# Mutating an antibody against a ParB/Sulfiredoxin domain-containing protein

The target, a ParB/Sulfiredoxin domain-containing protein from Pseudomonadota: MFSSVPSAASTEKWPADCIARWPIERLIPYARNARTHSDARVDQIAASIREWGWTNPVLVGEDGTIIAGHGRVLGARKLRLSDVPVMVAAGWSEAQKKAYTIADNKLSLNAG

The starting antibody, with heavy (HC) and light (LC) chains each numbered sequentially: VH: QVQLVQSGAEVKKPGSSVKVSCKASGGTFSSYYISWVRQAPGQGLEWMGWINLSSGTTNYAQKFQGRVIITADESSNTAYMELNSLKSEDTAVYYCAKIDIIRIRGLYAPSENGLDIWGQGTMVTVSS VL: DIVLTQTPLSLPVSLGDQASISCRSSQSLDDNGYEIVRHWYLQKPGQSPKLLIYKASNRASGVPDRFSGSGSGTDFTLKISRVEAEDLGVYFCSQELGTLPVTFGAGTKLELK

A model of the two together, with the target as the first chain:
């Protein structure tokens, strides 16, 4: 437990450590995701947050890169929220992050 | 009516620290962001940072990172700004000012009404 | 970071004059989905700043209707239709996004000729 602790064990040991409030400025958009949401869609997401609150945390890498929930981040910017709920995808490879981001974008485009 | 009353003027030596208080009255303490803004003699306004009094989250201007600490004590309805490693160019009037918190289903945003109530200011003079 | 440039820095007037103060942002105000909020503050001699105009064009409580604000793109303007003695002081524009940064212009001193 002292030296180079394996990353798979380092962040999972505490209850509720998976969800945190991060300043919105800490989130790094994946460039293609930022351009796939129309203004009307962002308005709908902002309206949903205002009406129902935030349900699913933004999924981020350890560096703050958005893996899932980019539309909710754009809605949060519209609402001028100072913090957003995040979950860190600790232990994901770069390939897993990219594959999930691509799949999430395709589902969003097909829905609408 | 919300009022912000600040601690009195201070004279400090270079290398020391100052801690300015800002006591809020006439409202609900946890319903504000408190900003700190300074004004050097004959100069403009410079935003230093703020604290969300509901969550305790702080944000600092880049210029002051590593030197400024903003805190609050709910039991005394008082926010504090501490500036470390003082230099002569830190001579200024230091203001606290509030922005209302807008709550959106347990999330926080600053009101669009701006810094609507200001403290009276605290002169901090840094001289050898 | 964003720089707000106010013009003029000094504005000598006679009482009853119309006055106009401009503020220009170094950055586009509609970028990246942020809602950008702009304000004007007045600081009279020996006093704390006071909120004058919020959200670019809304007068704060107790502010006379001779004050008006407007904006277009990166430029926004404060106008005073008839300057009165209590209007003298330093006017600051400001801009904010969500939490950071709150940016102030350098100020415009409105003073008698």
């Amino acid at each position: 437990m002292f030296s180079s602790v394996p990353s798979a064990a380092s962040t999972e040991k505490w209850p509720a450590d998976c969800i945190a409030r991060w300043p919105i400025e800490r989130l790094i958009p994946y460039a293609r995701n930022a351009r796939t949401h129309s203004d009307a869609r962002v308005d709908q997401i902002a309206a949903s947050i205002r009406e129902w609150g935030w349900t699913n945390p933004v999924l981020v890498g350890e560096d703050g890169t958005i893996i899932a929930g980019h539309g909710r981040v754009l809605g949060a910017r519209k609402l001028r929220l100072s913090d957003v709920p995040v979950m860190v995808a600790a232990g994901w490879s770069e390939a897993q992050k990219k594959a999930y981001t691509i799949a999430d974008n395709k589902l969003s485009l097909n829905a609408g | 009516q919300v009022q912000l009353v600040q601690s009195g003027a201070e004279v400090k030596k270079p290398g020391s620290s100052v801690k300015v208080s800002c006591k809020a009255s006439g409202g609900t303490f946890s319903s504000y962001y408190i900003s700190w803004v300074r004004q050097a003699p004959g100069q403009g306004l410079e935003w230093m940072g703020w604290i969300n009094l509901s969550s305790g989250t702080t944000n600092y201007a880049q210029k002051f990172q590593g030197r400024v600490i903003i805190t609050a004590d709910e039991s005394s309805n008082t926010a504090y700004m501490e500036l470390n490693s003082l230099k002569s160019e830190d001579t200024a009037v230091y203001y606290c000012a509030k922005i209302d918190i807008i709550r959106i289903r347990g999330l926080y945003a600053p009101s669009e009404n701006g810094l609507d109530i200001w403290g009276q200011g605290t002169m901090v003079t840094v001289s050898s | 970071d964003i720089v707000l440039t106010q013009t003029p820095l000094s504005l000598p007037v006679s009482l009853g004059d119309q006055a106009s103060i401009s503020c220009r942002s170094s950055q586009s105000l509609d970028d990246n989905g942020y809602e950008i909020v702009r304000h004007w503050y007045l600081q009279k001699p020996g006093q704390s700043p006071k909120l004058l105009i919020y959200k670019a064009s809304n007068r704060a409580s107790g502010v006379p209707d001779r004050f008006s604000g407007s904006g277009s793109g990166t430029d926004f303007t404060l106008k005073i239709s008839r300057v009165e003695a209590e209007d003298l002081g330093v006017y600051f524009c400001s801009q904010e996004l969500g939490t950071l940064p709150v940016t102030f212009g350098a100020g415009t001193k409105l003073e008698l000729k």

All structures and effects here come from computation, not from experiment.

## HC L to K at position 107; LC G to Y at 98, T to L at 99

HC L107 rests against target W54, L81 and P85, LC G98 grazes target R80, and LC T99 meets target S82. What happens when all three change?

The design is expected to be a far weaker binder, so the starting antibody remains the template, the best design so far. No reliable pose emerges, though burying lysine's charge among hydrophobic residues could be costly.

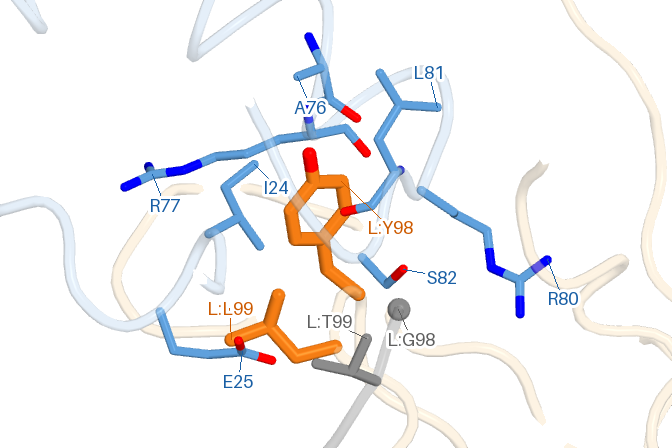
LC Y98 and L99 overlaid on the template's pose near target E25, R80 and S82, with old side chains gray, new ones orange and target residues blue. The close-ups each come from a single predicted structure, whose polar contacts are dashed; some don't hold up in repeat predictions, and the text doesn't count them.

## LC G to N at position 33, Y to E at 34, E to D at 35

LC G33 brushes target R77 and K78, while LC Y34 leans on R77. LC E35 touches target R80 and forms a salt bridge with K78. Do these contacts matter?

Predicted binding hardly moves, and the template stays. Of the new residues, only LC D35 holds a steady contact, with target R80. New backbone hydrogen bonds from LC G98 and L100 to target R80 and E25 may compensate.

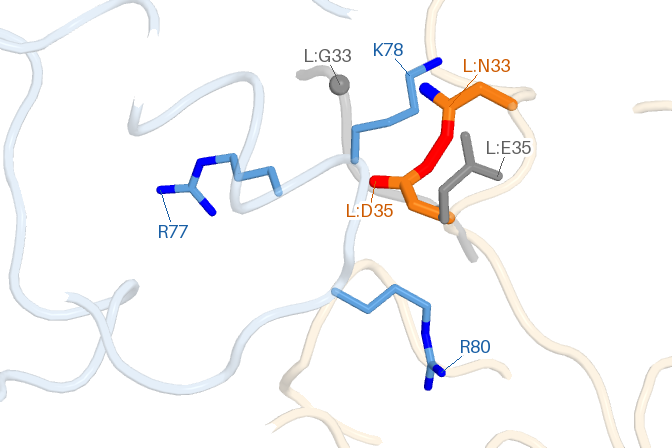
LC D35 and N33 with target R77, K78 and R80.

## HC L to Q at position 107; LC Y to Q at 34, G to F at 98

What follows from changing HC L107 on its hydrophobic patch, LC Y34 on target R77 and LC G98 beside target R80?

These mutations are predicted to diminish binding sharply. The antibody cannot be placed confidently, so contacts offer no explanation, but polar glutamine may suit the patch poorly.

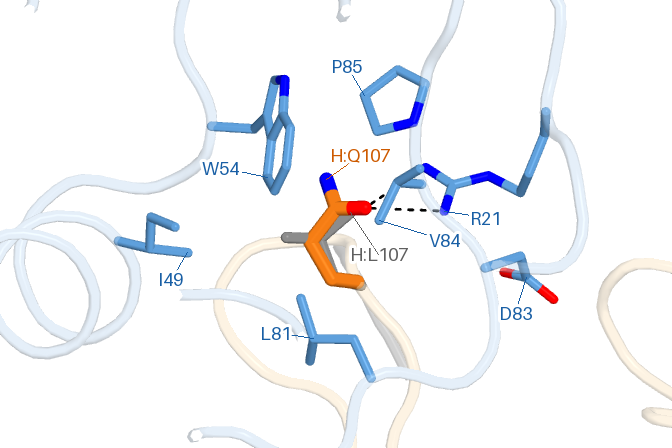
HC Q107 with target W54, L81 and P85.

## HC Y to L at position 108; LC G to T at 33, G to V at 98

HC Y108 hydrogen-bonds to target S82 through its backbone, while the LC glycines skim target R77, K78 and R80. How do branched side chains fare here?

This design is expected to be a weaker binder. HC L108 keeps the backbone bonds, LC T33 reaches target L74, and LC V98 meets target R80 and S82. These contacts leave the loss unexplained.

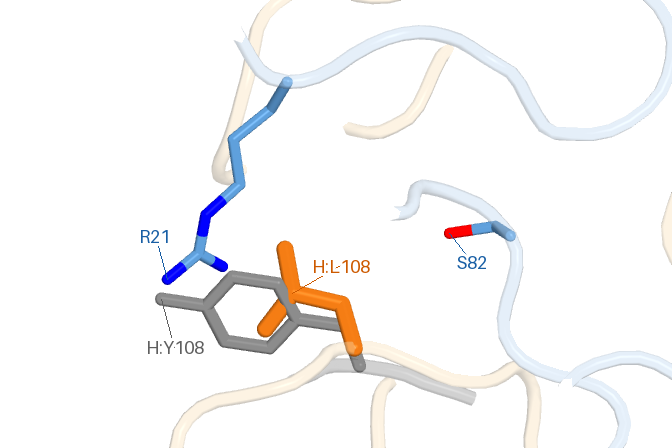
HC L108 with target R21 and S82.

## HC P to L at position 110

The backbone of HC P110 hydrogen-bonds to target R80. What does leucine do in its place?

It is predicted to boost binding, and this design becomes the template. HC L110 keeps that bond, lies against target R80 and adds a backbone-to-backbone bond with it. Unlike proline, leucine has a backbone NH to donate, which may explain the gain. Elsewhere, HC T57 engages target D83, while HC A109 loosens from target L81.

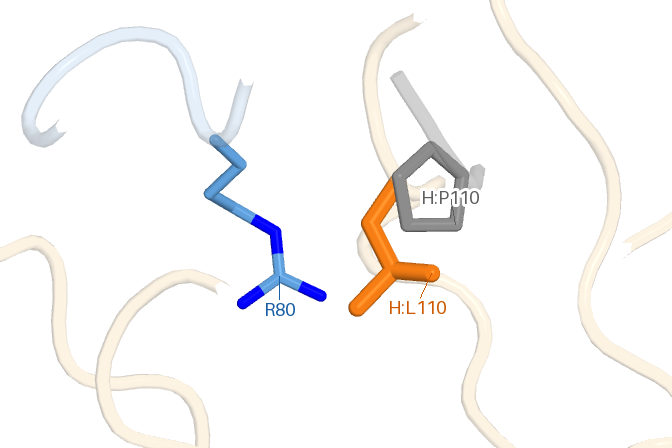
HC L110 with target R80.

## HC I to Y at position 104, L to F at 107, A to I at 109

HC I104 sits on target R50, HC L107 covers the hydrophobic patch, and HC A109 grazes target L79, R80 and L81. How does extra bulk affect this loop, CDR-H3?

The combination is predicted to diminish binding. HC F107 gains target I49 and G53 but loses P85, and HC I109 presses on target R80 and L81. HC Y104 scarcely reaches target R50, and HC T57 leaves target D83, suggesting that bulk shifts the fit.

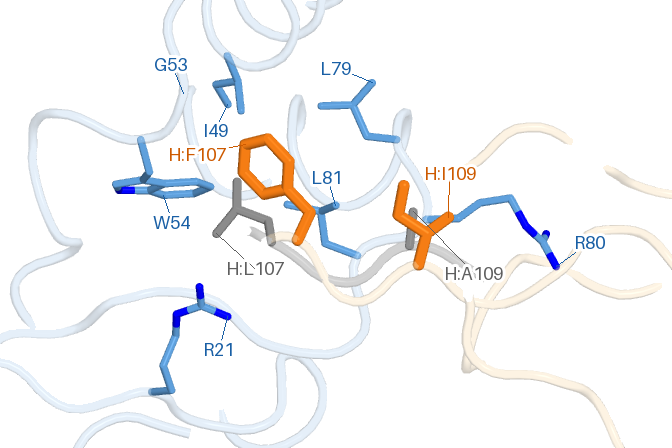
HC F107 and I109 with target I49, W54, R80 and L81.

## HC G to S at position 106, A to G at 109; LC E to R at 96

The HC G106 backbone bonds to target R21, HC A109 lies near target L81, and LC E96 forms a salt bridge with target R80. What comes of replacing them?

A much weaker binder is expected, with no trustworthy pose. Repulsion between LC R96 and target R80 is one plausible cause.

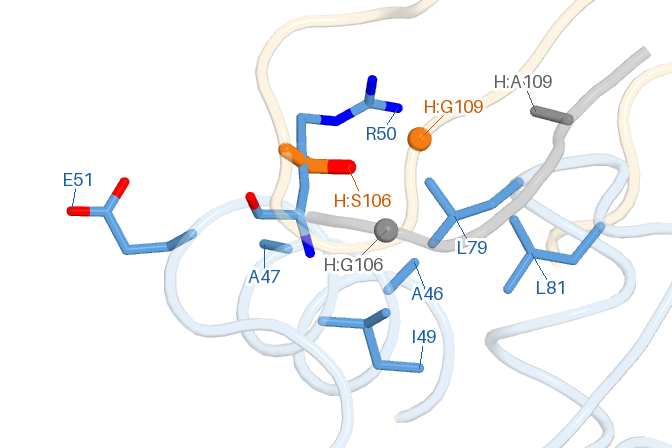
HC G109 and S106 overlaid on the template's pose near target I49, R50 and L81.

## HC R to K at position 105

HC R105 touches target G53 and hydrogen-bonds to the backbone of target E51. Does it matter which positive residue sits here?

Expected binding is about the same, and the template keeps arginine. HC K105 retains only the G53 contact, and LC E35 loses its salt bridge to target K78, so neither lost bond seems essential.

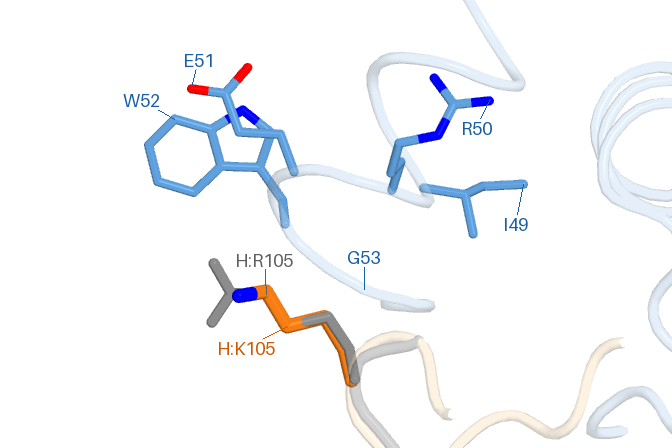
HC K105 with target E51, W52 and G53.

## HC S to N at position 55, L to I at 107; LC N to T at 32

HC S55 hydrogen-bonds to target D83, HC L107 occupies the hydrophobic patch, and LC N32 brushes target L74. What do these conservative mutations do?

Together they are predicted to diminish binding greatly. HC I107 misses target P85, and hydrogen bonds vanish from HC positions 55 and 57 to target D83 and from HC Y33 to target S82. Side-chain shape may matter here as much as chemistry.

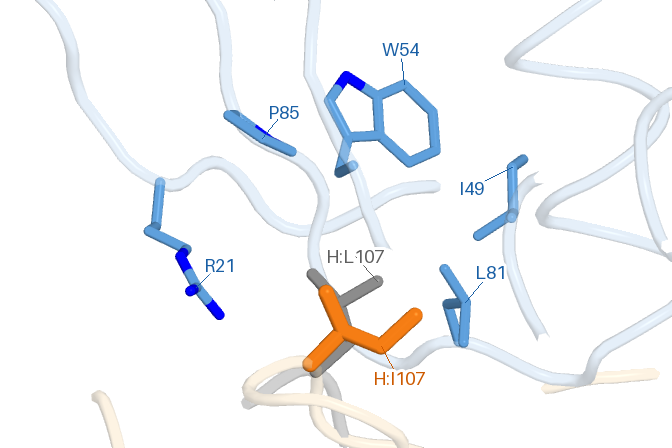
HC I107 with target W54, L81 and P85.

## HC Y to G at position 33, L to S at 110; LC G to M at 98

HC Y33 touches and hydrogen-bonds to target S82, while HC L110 and LC G98 bond to target R80 through their backbones. What if two shrink and one grows?

The result is expected to be a far weaker binder, and its pose is uncertain. Lost packing or crowding near target R80 could be responsible.

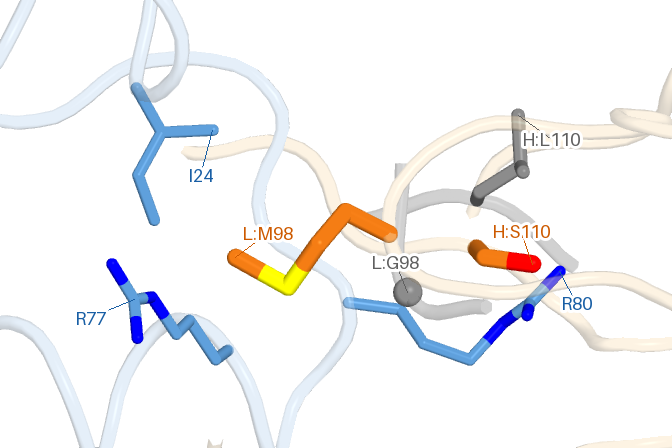
LC M98 and HC S110 overlaid on the template's pose near target I24, R77 and R80.

## HC S to N at position 31, I to L at 99; LC E to Q at 35

Neither HC residue steadily contacts the target, but LC E35 pairs with target K78. Does its charge count?

Predicted binding holds level, and the template is unchanged. LC Q35 touches only target R80, and both new HC residues stay out of steady contact. The salt bridge again looks dispensable.

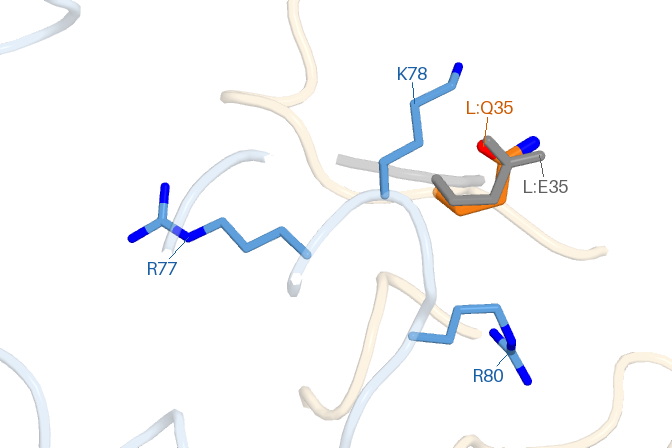
LC Q35 with target R77, K78 and R80.

## LC N to D at position 32, G to F at 33, L to R at 100

LC N32 and L100 skim target L74 and E25 respectively, and LC G33 shares a backbone bond with target K78. What do two charges and a ring bring?

They are predicted to boost binding, and all three enter the template. LC F33 keeps the backbone bond and nestles against target R35, S38, D39, V42 and L74. The LC D32 backbone bonds to target R77, while LC R100 remains peripheral. The ring's added packing probably helps, though no design isolates it.

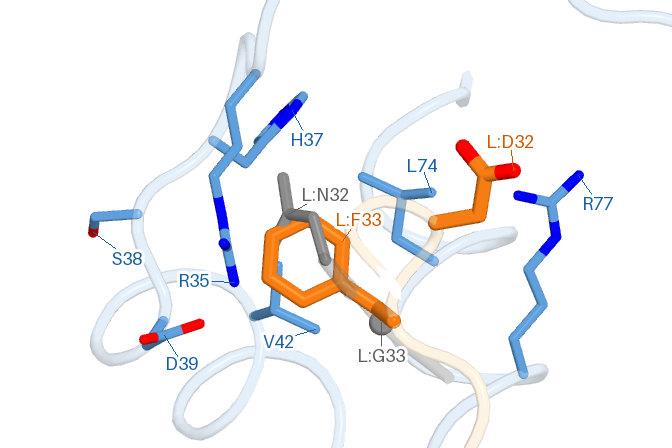
LC F33 and D32 with target R35, V42, L74 and R77.

## HC L to Y at position 107; LC F to K at 33, E to W at 96

HC L107 and LC F33 cover separate patches, and LC E96 pairs with target R80. How does the interface respond to changing all three?

This set is predicted to diminish binding severely. Without a dependable pose the cause is unclear, although each mutation could disturb a different anchor.

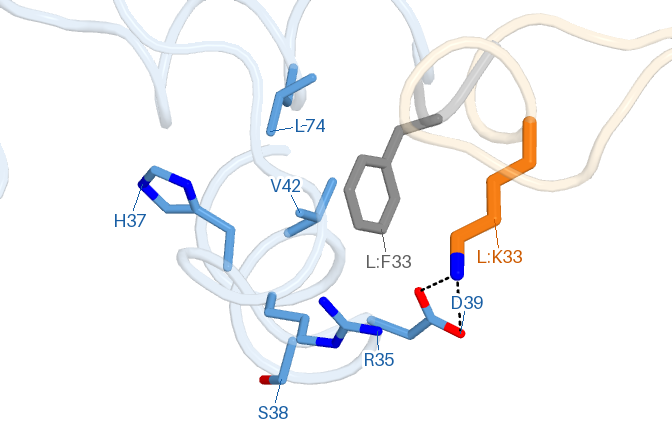
LC K33 with target R35, D39, V42 and L74.

## HC T to S at position 57

HC T57 rests on target P23 and D83 and hydrogen-bonds to the latter. Is its methyl group needed?

Little change in binding is predicted, and the template keeps threonine. HC S57 loses the packing, and HC S55 its bond to target D83. Serine's hydroxyl at position 57 may be enough, since its own D83 bond survives.

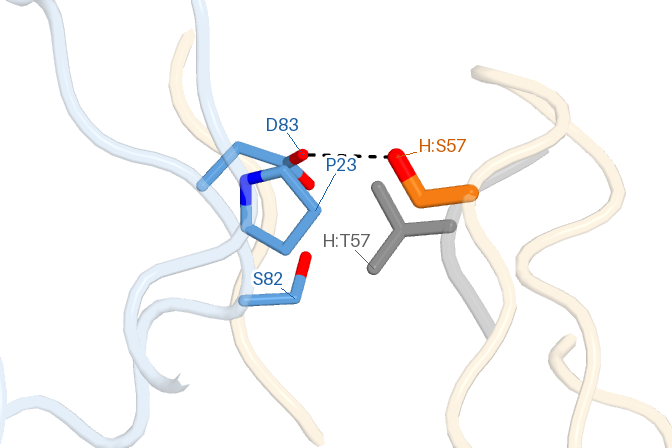
HC S57 with target P23, S82 and D83.

## LC D to L at position 31, E to K at 35, R to L at 100

LC D31 and R100 graze target R35 and E25 respectively, while LC E35 lies against target K78 and R80. What happens when two charges go and one reverses?

The design is expected to bind about equally well, so the template stands. LC K35 still meets target K78 and R80, and neither leucine makes much contact. These charges apparently contribute little.

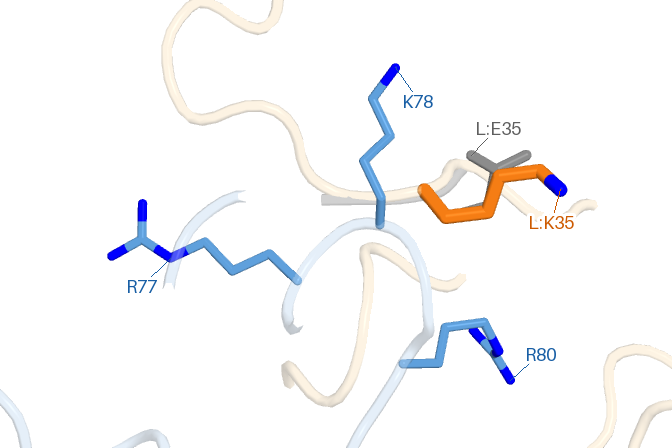
LC K35 with target R77, K78 and R80.

## What this target wants from a binder

The best design carries HC P to L at position 110, plus LC N to D at 32, G to F at 33 and L to R at 100. It is expected to be a far stronger binder than the starting antibody, with moderate confidence in the modelled interface.

Its sequence: VH: QVQLVQSGAEVKKPGSSVKVSCKASGGTFSSYYISWVRQAPGQGLEWMGWINLSSGTTNYAQKFQGRVIITADESSNTAYMELNSLKSEDTAVYYCAKIDIIRIRGLYALSENGLDIWGQGTMVTVSS VL: DIVLTQTPLSLPVSLGDQASISCRSSQSLDDDFYEIVRHWYLQKPGQSPKLLIYKASNRASGVPDRFSGSGSGTDFTLKISRVEAEDLGVYFCSQELGTRPVTFGAGTKLELK

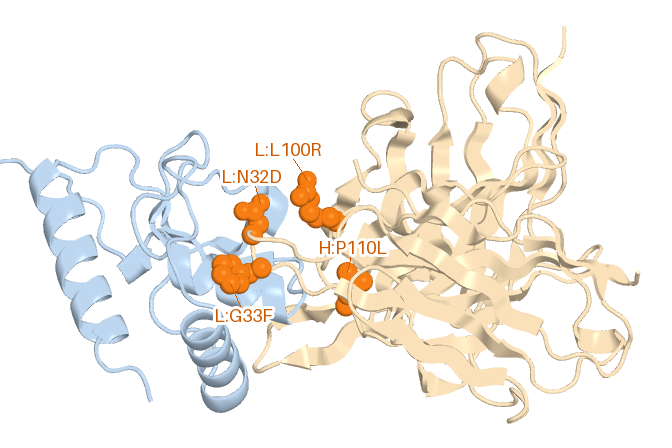
The final complex, with the target pale blue, the antibody pale orange and mutated side chains as orange spheres.

The predictions favor surrounding target R80 with an acid at LC 96, glycine at LC 98 and leucine rather than proline at HC 110. They also favor leucine at HC 107 against target W54, L81 and P85, and probably an aromatic ring at LC 33 against target V42 and L74. Hydroxyl-bearing residues at HC 33, 55 and 57 suit target S82 and D83.

LC 35 tolerates either charge or none, and HC 105 accepts lysine. The predictions discourage replacing HC L107, replacing LC E96 or enlarging LC G98. Every design that does so is expected to be a weaker binder, although each carries other mutations too.